The target was Elongation factor 1-beta.

Target sequence: MGEVAVQYKIMPDPDIEVNVDDLMNLLQNLDESLGKVHNVEKKPLAFGLMFIELHAVIEDAEGLIDKFEAEMSSIEGVGEIEVLGMGRLL

Starting antibody Fv, with VH and VL each numbered sequentially: VH: QVQLVQSGAEVKKPGASVKVSCKASGYTFTLYEMNWMRQAPGQGLEWMGWIIIVFGTTTYADKFQGRVTFTLDTSISTAYMELSRLRSDDTAVYYCARARKEPKYTVFVFDIWGQGTLVTVSS VL: DVVMTQSPLSLPVTLGQPASISCRSSQSLLYSNGKNYLHWYLQKPGQSPQLLIYLASKRFSGVPDRFSGSGSGTDFTLKISRVEAEDVGVYYCMQNLQVPDTFGQGTKLEIK

Predicted starting complex, target first:
Amino acid sequence: MGEVAVQYKIMPDPDIEVNVDDLMNLLQNLDESLGKVHNVEKKPLAFGLMFIELHAVIEDAEGLIDKFEAEMSSIEGVGEIEVLGMGRLL
Amino acid sequence: QVQLVQSGAEVKKPGASVKVSCKASGYTFTLYEMNWMRQAPGQGLEWMGWIIIVFGTTTYADKFQGRVTFTLDTSISTAYMELSRLRSDDTAVYYCARARKEPKYTVFVFDIWGQGTLVTVSS
Amino acid sequence: DVVMTQSPLSLPVTLGQPASISCRSSQSLLYSNGKNYLHWYLQKPGQSPQLLIYLASKRFSGVPDRFSGSGSGTDFTLKISRVEAEDVGVYYCMQNLQVPDTFGQGTKLEIK
Repeated sequence: MGEVAVQYKIMPDPDIEVNVDDLMNLLQNLDESLGKVHNVEKKPLAFGLMFIELHAVIEDAEGLIDKFEAEMSSIEGVGEIEVLGMGRLL
Repeated sequence: QVQLVQSGAEVKKPGASVKVSCKASGYTFTLYEMNWMRQAPGQGLEWMGWIIIVFGTTTYADKFQGRVTFTLDTSISTAYMELSRLRSDDTAVYYCARARKEPKYTVFVFDIWGQGTLVTVSS
Repeated sequence: DVVMTQSPLSLPVTLGQPASISCRSSQSLLYSNGKNYLHWYLQKPGQSPQLLIYLASKRFSGVPDRFSGSGSGTDFTLKISRVEAEDVGVYYCMQNLQVPDTFGQGTKLEIK
């Protein structure tokens, strides 16, 4: 067991007016001690609304996935976070 | 209900290829890994590899590297395993199995298995 | 590769009696998180394998409490406190700490 790859869907907080590109930069620059962000993309949702897809690699240690998700949630303007899929890396 | 339904039995000649399908229902297909195992008649289980469905990335057991390919059609929630250059000792029941991550632990367990697909390789 | 060795390979048991199956790994299955990445599956006649025990000792959902797992490192045991007719089949230990995932040879449990 080494690392786990996770794809996230991240919604901007609907109650906060925020620039999605600024959120992407904050997410890209998260402290790598909890997990490594490999890719951040904005995607269209509907009617000009955008969401963020994020590819992370997180070490296979107890509680690190939960802590990484909590760190993302702590960013002002980040709303709902959903796991789209995951799996083991060599 | 959560289930994996595999394609039917196949008879192949040495040197041919076989492609086994594994259709998922009752859960979000892309959320998990799909693993492939086989079992020769009267023998034990052998792991062949996995695919991380959301990424499409594959890991093959060294024994099968170069002969096996895992692919997906996410529009119909189906995983495929193709084994090429078949020989008689590839005769086995081939299984797909979903690997689910336990919420608290970083462990992946095969909690749902397909019914198996018999592939017979004979001249 | 991690070699998984089961004993016995054939286990005839009288109905209602206990059964014990040993599994040994060629390398430790104990990870730095304190867990052993050893799992037990049962393949009943004519069926696909089903998960019984994961992480050496945890019963999977719906598995009767007469099944228990124990052990650590390289030595593991599956026990059935009182064998029932529905317990007939082949029991496999399996490790997924190191790629490739590997299975033991299987232990065929039969009612004698």

All structures, and every verdict on whether a change strengthened, weakened or maintained binding, came from computation rather than measurement.

## Round 1

VH E102D was predicted to leave binding essentially unchanged, and the starting design remained the current lead. Neither glutamate nor the shorter aspartate engaged the target steadily from this CDR-H3 position. Shifts elsewhere, including a lost hydrogen bond from VH Trp50 to the target backbone, had no evident net cost.

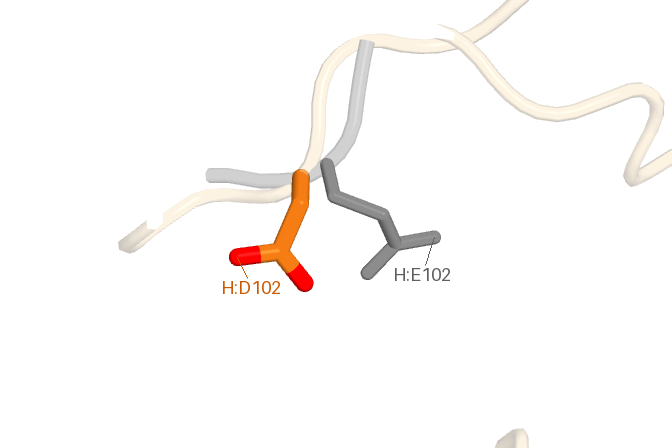
VH E102D is shown with the old side chain gray and the new one orange; target residues, otherwise blue, are too distant to appear. The close-ups each come from a single predicted structure, whose polar contacts are dashed; some don't hold up in repeat predictions, and the text doesn't count them.

## Round 2

VH N35S/F55N/T106S with VL N96H was predicted to impair binding severely. The complex could not be modelled reliably, so the new contacts were unknown. VH Phe55 had rested against target Ala5, Val6, Gln7 and His55, and replacing its ring with a small polar group was one plausible cause.

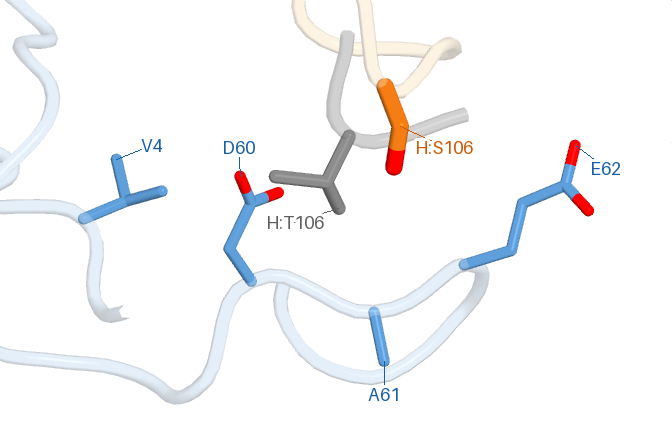
VH T106S is shown with target Val4, Asp60, Ala61 and Glu62.

## Round 3

Predicted affinity was lower with VH E33D/V54Q/T59V/K101W. VH Glu33 in CDR-H1 had held target Arg88 by a salt bridge and a hydrogen bond to its backbone, whereas the shorter aspartate scarcely reached it. The other substituted residues kept their partners, making this loss a likely cause, although VH Thr106 also released target Asp60.

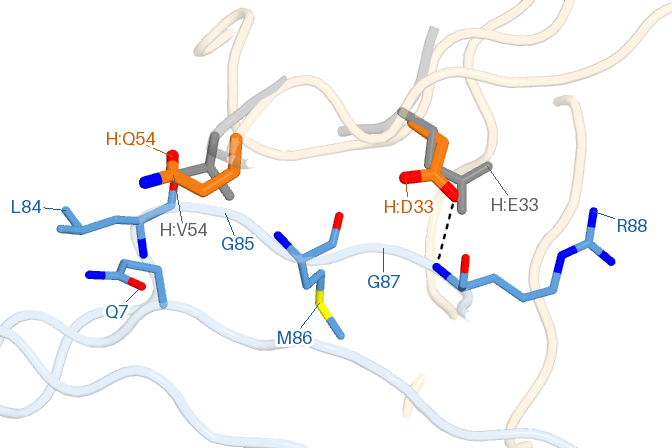
VH E33D/V54Q is shown with target Gln7 and Leu84 through Arg88.

## Round 4

VH T30A/L31I/F108Y with VL Y37A was predicted to destabilize the complex greatly, and no dependable binding arrangement emerged. VH Phe108 had lain against target Val4, Gly87 and Arg88, and VL Tyr37 against target Met1. Adding a hydroxyl to the first ring or removing the second may have disturbed that fit.

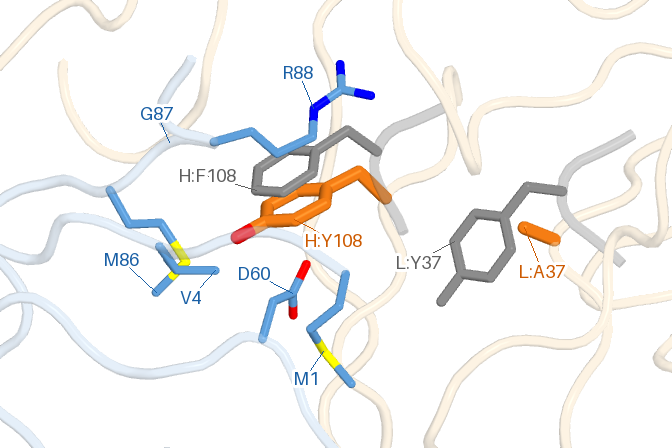
VH F108Y and VL Y37A are shown with target Met1, Val4, Asp60 and Met86 through Arg88.

## Round 5

VH L31K/F110L was predicted to improve binding and became the current lead. VH Lys31 kept the backbone-to-backbone hydrogen bond with target Met86 but gave up leucine's contact with target Val83. VH Leu110 lost phenylalanine's marginal contact with target Arg88. These contacts did not explain the gain, and neither change could be credited alone.

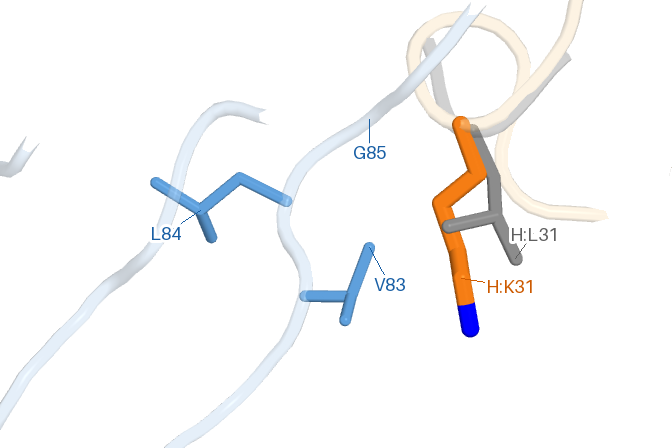
VH L31K is shown with target Val83, Leu84 and Gly85.

## Round 6

With VH K101R, predicted affinity was higher, and the change was carried forward. Like lysine, this CDR-H3 arginine lay against target Ile65 and Met86, but it also formed a salt bridge with target Asp60. Its longer reach and broad guanidinium group probably allowed both interactions, outweighing a lost salt bridge between VL Asp101 and target Arg88.

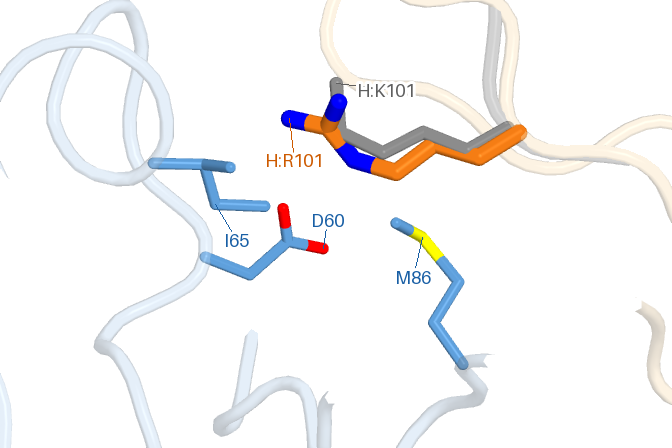
VH K101R is shown with target Asp60, Ile65 and Met86.

## Round 7

VH E33Q was predicted to impair binding. Glutamine preserved the contact with target Gly87 and the hydrogen bond to the backbone of target Arg88, but the neutral amide could not form a salt bridge. Charge at this position therefore appeared important, even though VL Asp101 regained its pairing with the same arginine.

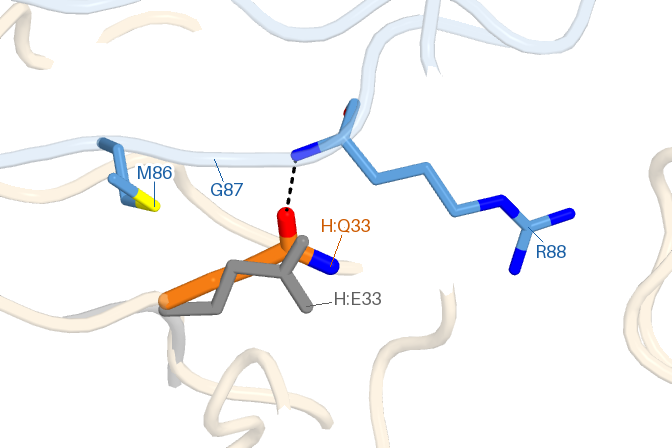
VH E33Q is shown with target Met86, Gly87 and Arg88.

## Round 8

Predicted affinity was much lower after VH Y32M/N35P. VH Tyr32 had only grazed target Met86, as methionine now did, and proline lost just a faint contact with target Arg88. Such small differences did not account for the result; proline may instead have distorted the strand supporting CDR-H1.

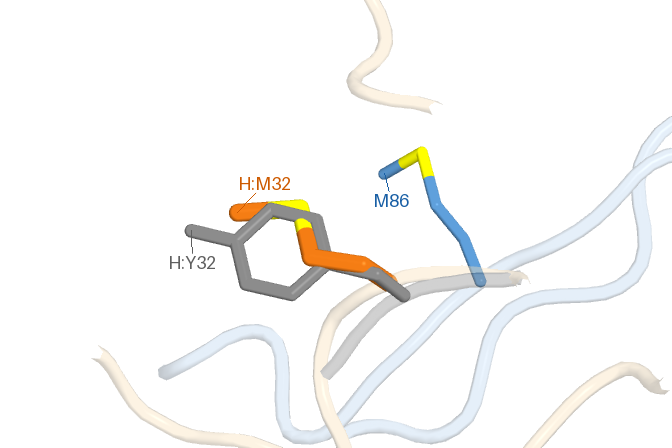
VH Y32M is shown with target Met86.

## Round 9

VH T30K/R101Y was predicted to destabilize the complex markedly. VH residue 30 remained peripheral, while VH Tyr101 retained contact with target Ile65 and Met86 but lost the salt bridge to target Asp60. Packing alone seemed insufficient there, although the accompanying lysine could also have contributed.

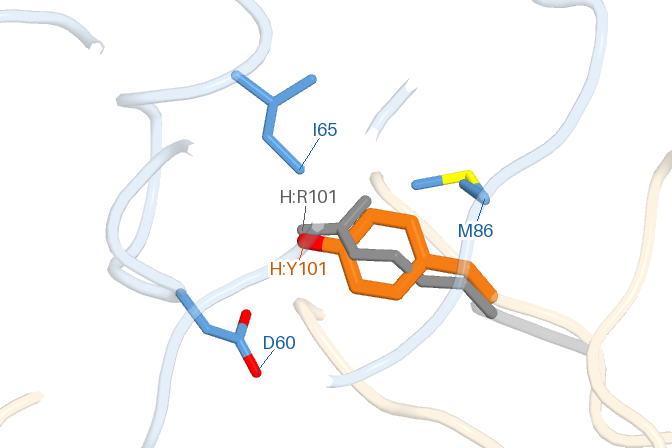
VH R101Y is shown with target Asp60, Ile65 and Met86.

## Round 10

Combining VH K31V/R101W/F108Q with VL L97V gave far lower predicted affinity and no trustworthy model of the complex. The changes removed both the charge that had paired with target Asp60 and the ring that had covered target Val4, Gly87 and Arg88. Either loss could have mattered.

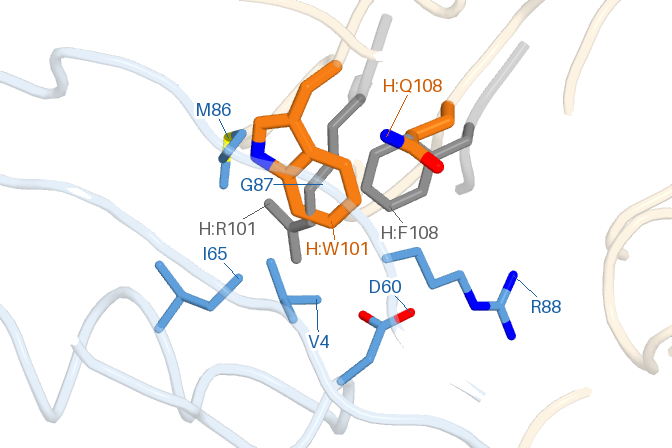
VH R101W/F108Q is shown with target Val4, Asp60, Ile65 and Met86 through Arg88.

## Round 11

VL K35N left predicted affinity about the same and was not adopted. The CDR-L1 lysine had formed a salt bridge with target Glu62, whereas asparagine made no lasting contact. That ion pair apparently contributed little, perhaps because water competed for both charges.

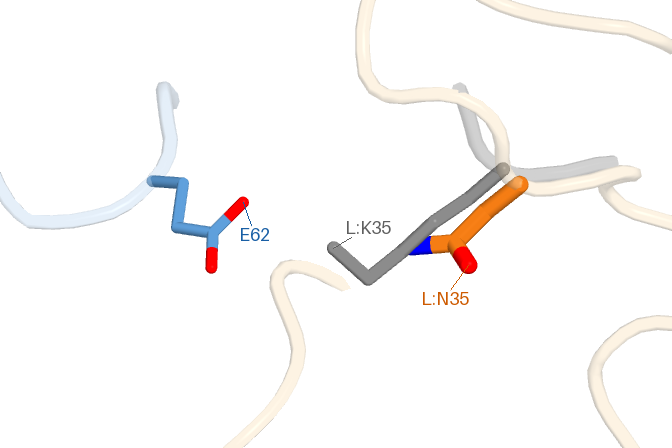
VL K35N is shown with target Glu62.

## Round 12

VH W50F was predicted to impair binding. Phenylalanine in this CDR-H2 position still lay against target Arg88 and also reached target Leu90, but it could not reproduce tryptophan's hydrogen bond to the arginine backbone. A ring bearing a donor thus seemed preferable, though that bond had lapsed without penalty in round 1.

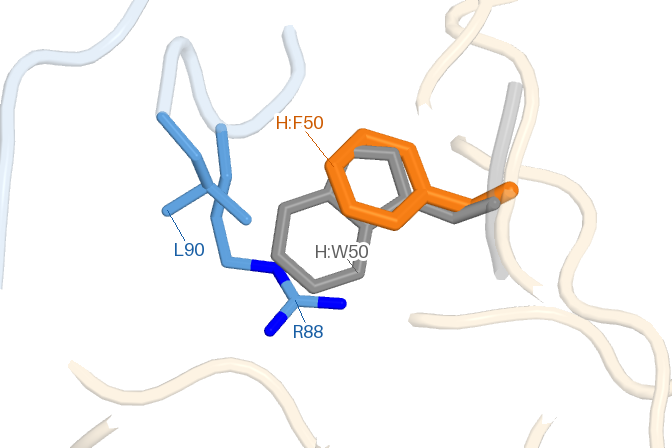
VH W50F is shown with target Arg88 and Leu90.

## Round 13

Predicted affinity fell with VH T30E/T106L. VH residue 30 again stayed marginal. VH Thr106 had contacted target Asp60 and Ala61, while leucine shifted to target Ala61 and Glu62, and VH Arg101 lost touch with target Ile65. A larger nonpolar group may have suited this acidic loop poorly.

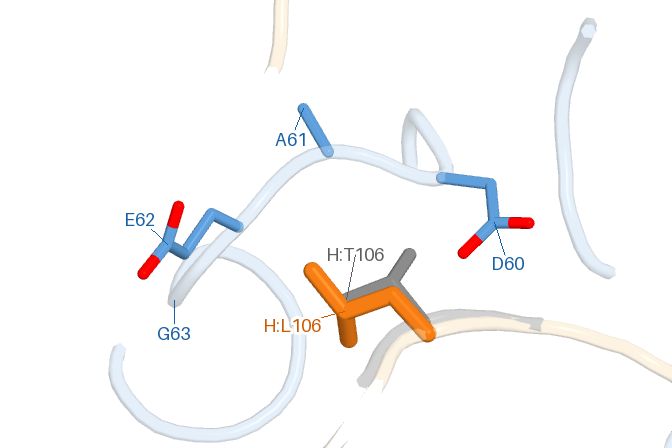
VH T106L is shown with target Asp60 through Gly63.

## Round 14

VH K31V/T106N was predicted to destabilize the complex. Valine preserved the main-chain hydrogen bond to target Met86, while asparagine exchanged threonine's close fit against target Asp60 and Ala61 for a hydrogen bond to the aspartate. Either that exchange or the removal of lysine could have been responsible.

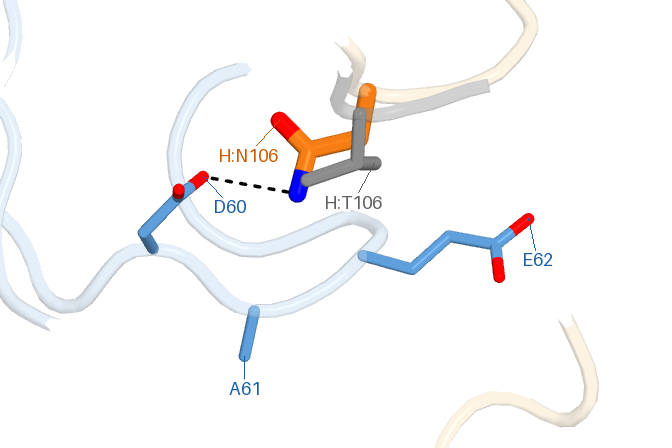
VH T106N is shown with target Asp60, Ala61 and Glu62.

## Round 15

VH I52W with VL N96E was predicted to impair binding greatly, and the antibody could not be placed with confidence. VH Ile52 had fitted against target Gly87, Arg88 and Leu89, where tryptophan may have been too bulky. The effect of the new VL charge could not be separated.

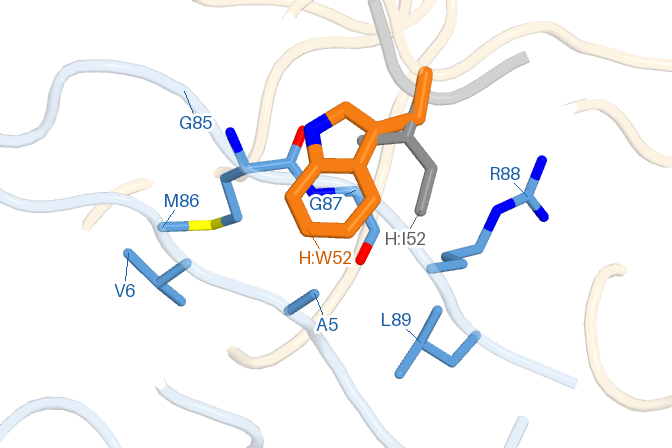
VH I52W is shown with target Ala5, Val6 and Gly85 through Leu89.

## Round 16

VH W50Y/V54Y/T59F/R101D lowered predicted affinity. VH Tyr50 preserved tryptophan's interactions, VH Tyr54 added a hydrogen bond to target Glu53, and VH Phe59 reached target Leu89. However, VH Asp101 lost target Ile65 and the salt bridge to target Asp60. This charge reversal plausibly outweighed the added contacts.

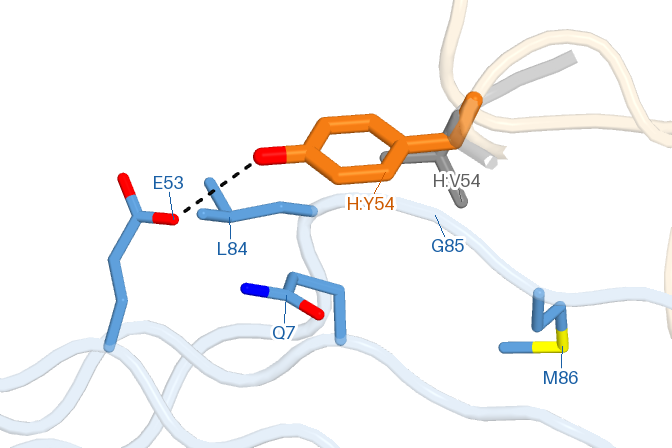
VH V54Y is shown with target Gln7, Glu53 and Leu84 through Met86.

## Round 17

VH W50Y/A99G/V107G with VL K35N was predicted to stabilize the complex, and all were carried into the current lead. VH Tyr50 kept the hydrogen bond to the backbone of target Arg88 and added contact with target Leu90. VH Gly107 formed a backbone hydrogen bond to target Asp60 where valine had made no stable contact, perhaps because glycine let CDR-H3 settle differently. VH Gly99 and VL Asn35 made no persistent contacts. Only the VL change had been tested alone, with a neutral result, so the gain probably arose among the VH changes.

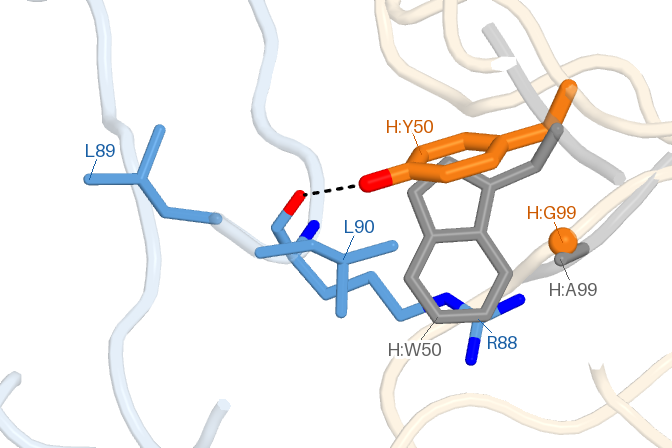
VH W50Y/A99G is shown with target Arg88, Leu89 and Leu90.

## Round 18

With VH Y32F/Y50W, predicted affinity was lower. VH residue 32 remained at the edge of target Met86. The restored tryptophan touched target Arg88 but lacked tyrosine's hydrogen bond to it and the contact with target Leu90. This suggested that tyrosine fitted better in this background, although the reversion was not isolated.

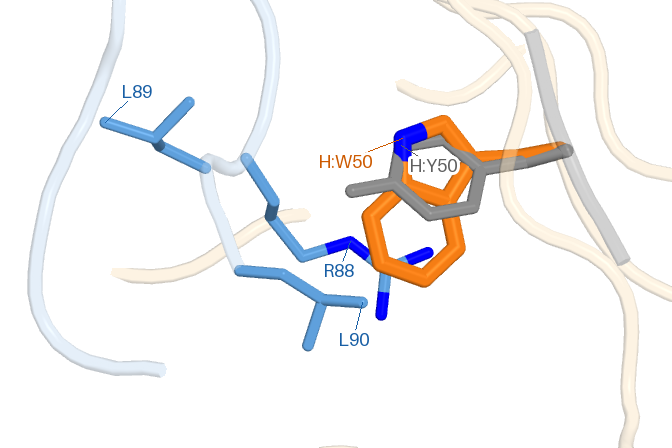
VH Y50W is shown with target Arg88, Leu89 and Leu90.

## The final design and the target's preferences

The best design came from round 17 and carried VH L31K/W50Y/A99G/K101R/V107G/F110L with VL K35N. Its predicted affinity was far higher than that of the starting antibody, and its interface was modelled with confidence.

Final sequence: VH: QVQLVQSGAEVKKPGASVKVSCKASGYTFTKYEMNWMRQAPGQGLEWMGYIIIVFGTTTYADKFQGRVTFTLDTSISTAYMELSRLRSDDTAVYYCARGRREPKYTGFVLDIWGQGTLVTVSS VL: DVVMTQSPLSLPVTLGQPASISCRSSQSLLYSNGNNYLHWYLQKPGQSPQLLIYLASKRFSGVPDRFSGSGSGTDFTLKISRVEAEDVGVYYCMQNLQVPDTFGQGTKLEIK

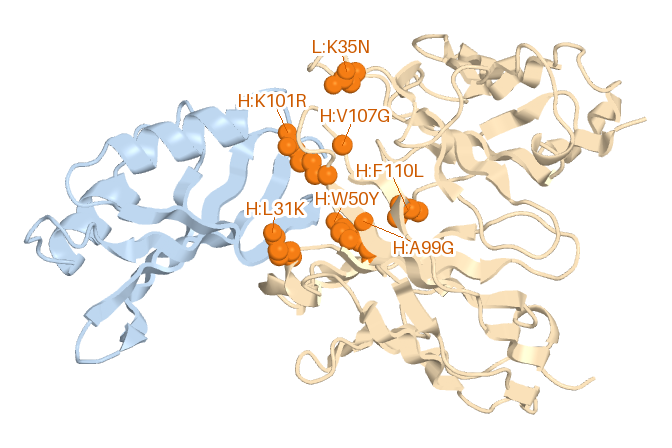
The final complex is shown with the target pale blue, the binder pale orange and side chains that differ from the start as orange spheres.

The predictions favored a binder that gripped the target's terminal segment, above all Arg88. That residue was best served by glutamate at VH 33, with both its charge and its length, and by an aromatic hydrogen-bond donor at VH 50, tyrosine in the final setting. VH Phe108, VL Asn96 and VL Asp101 completed its surroundings. VH residue 31 bonded to target Met86 through its backbone, while VH Ile52, Val54 and Phe55 supplied nonpolar cover for the target's strands.

At target Asp60, the predictions favored arginine at VH 101, which paired with the acid while lying against target Ile65 and Met86, supported by compact VH Thr106 and the backbone of VH Gly107. The salt bridge to target Glu62 appeared dispensable.

Single changes argued against neutralizing VH Glu33 or placing phenylalanine at VH 50. Combined changes argued, less certainly, against shortening VH Glu33, removing the positive charge at VH 101, introducing proline at VH 35, enlarging VH Ile52, or replacing VH Phe55, Thr106 or Phe108.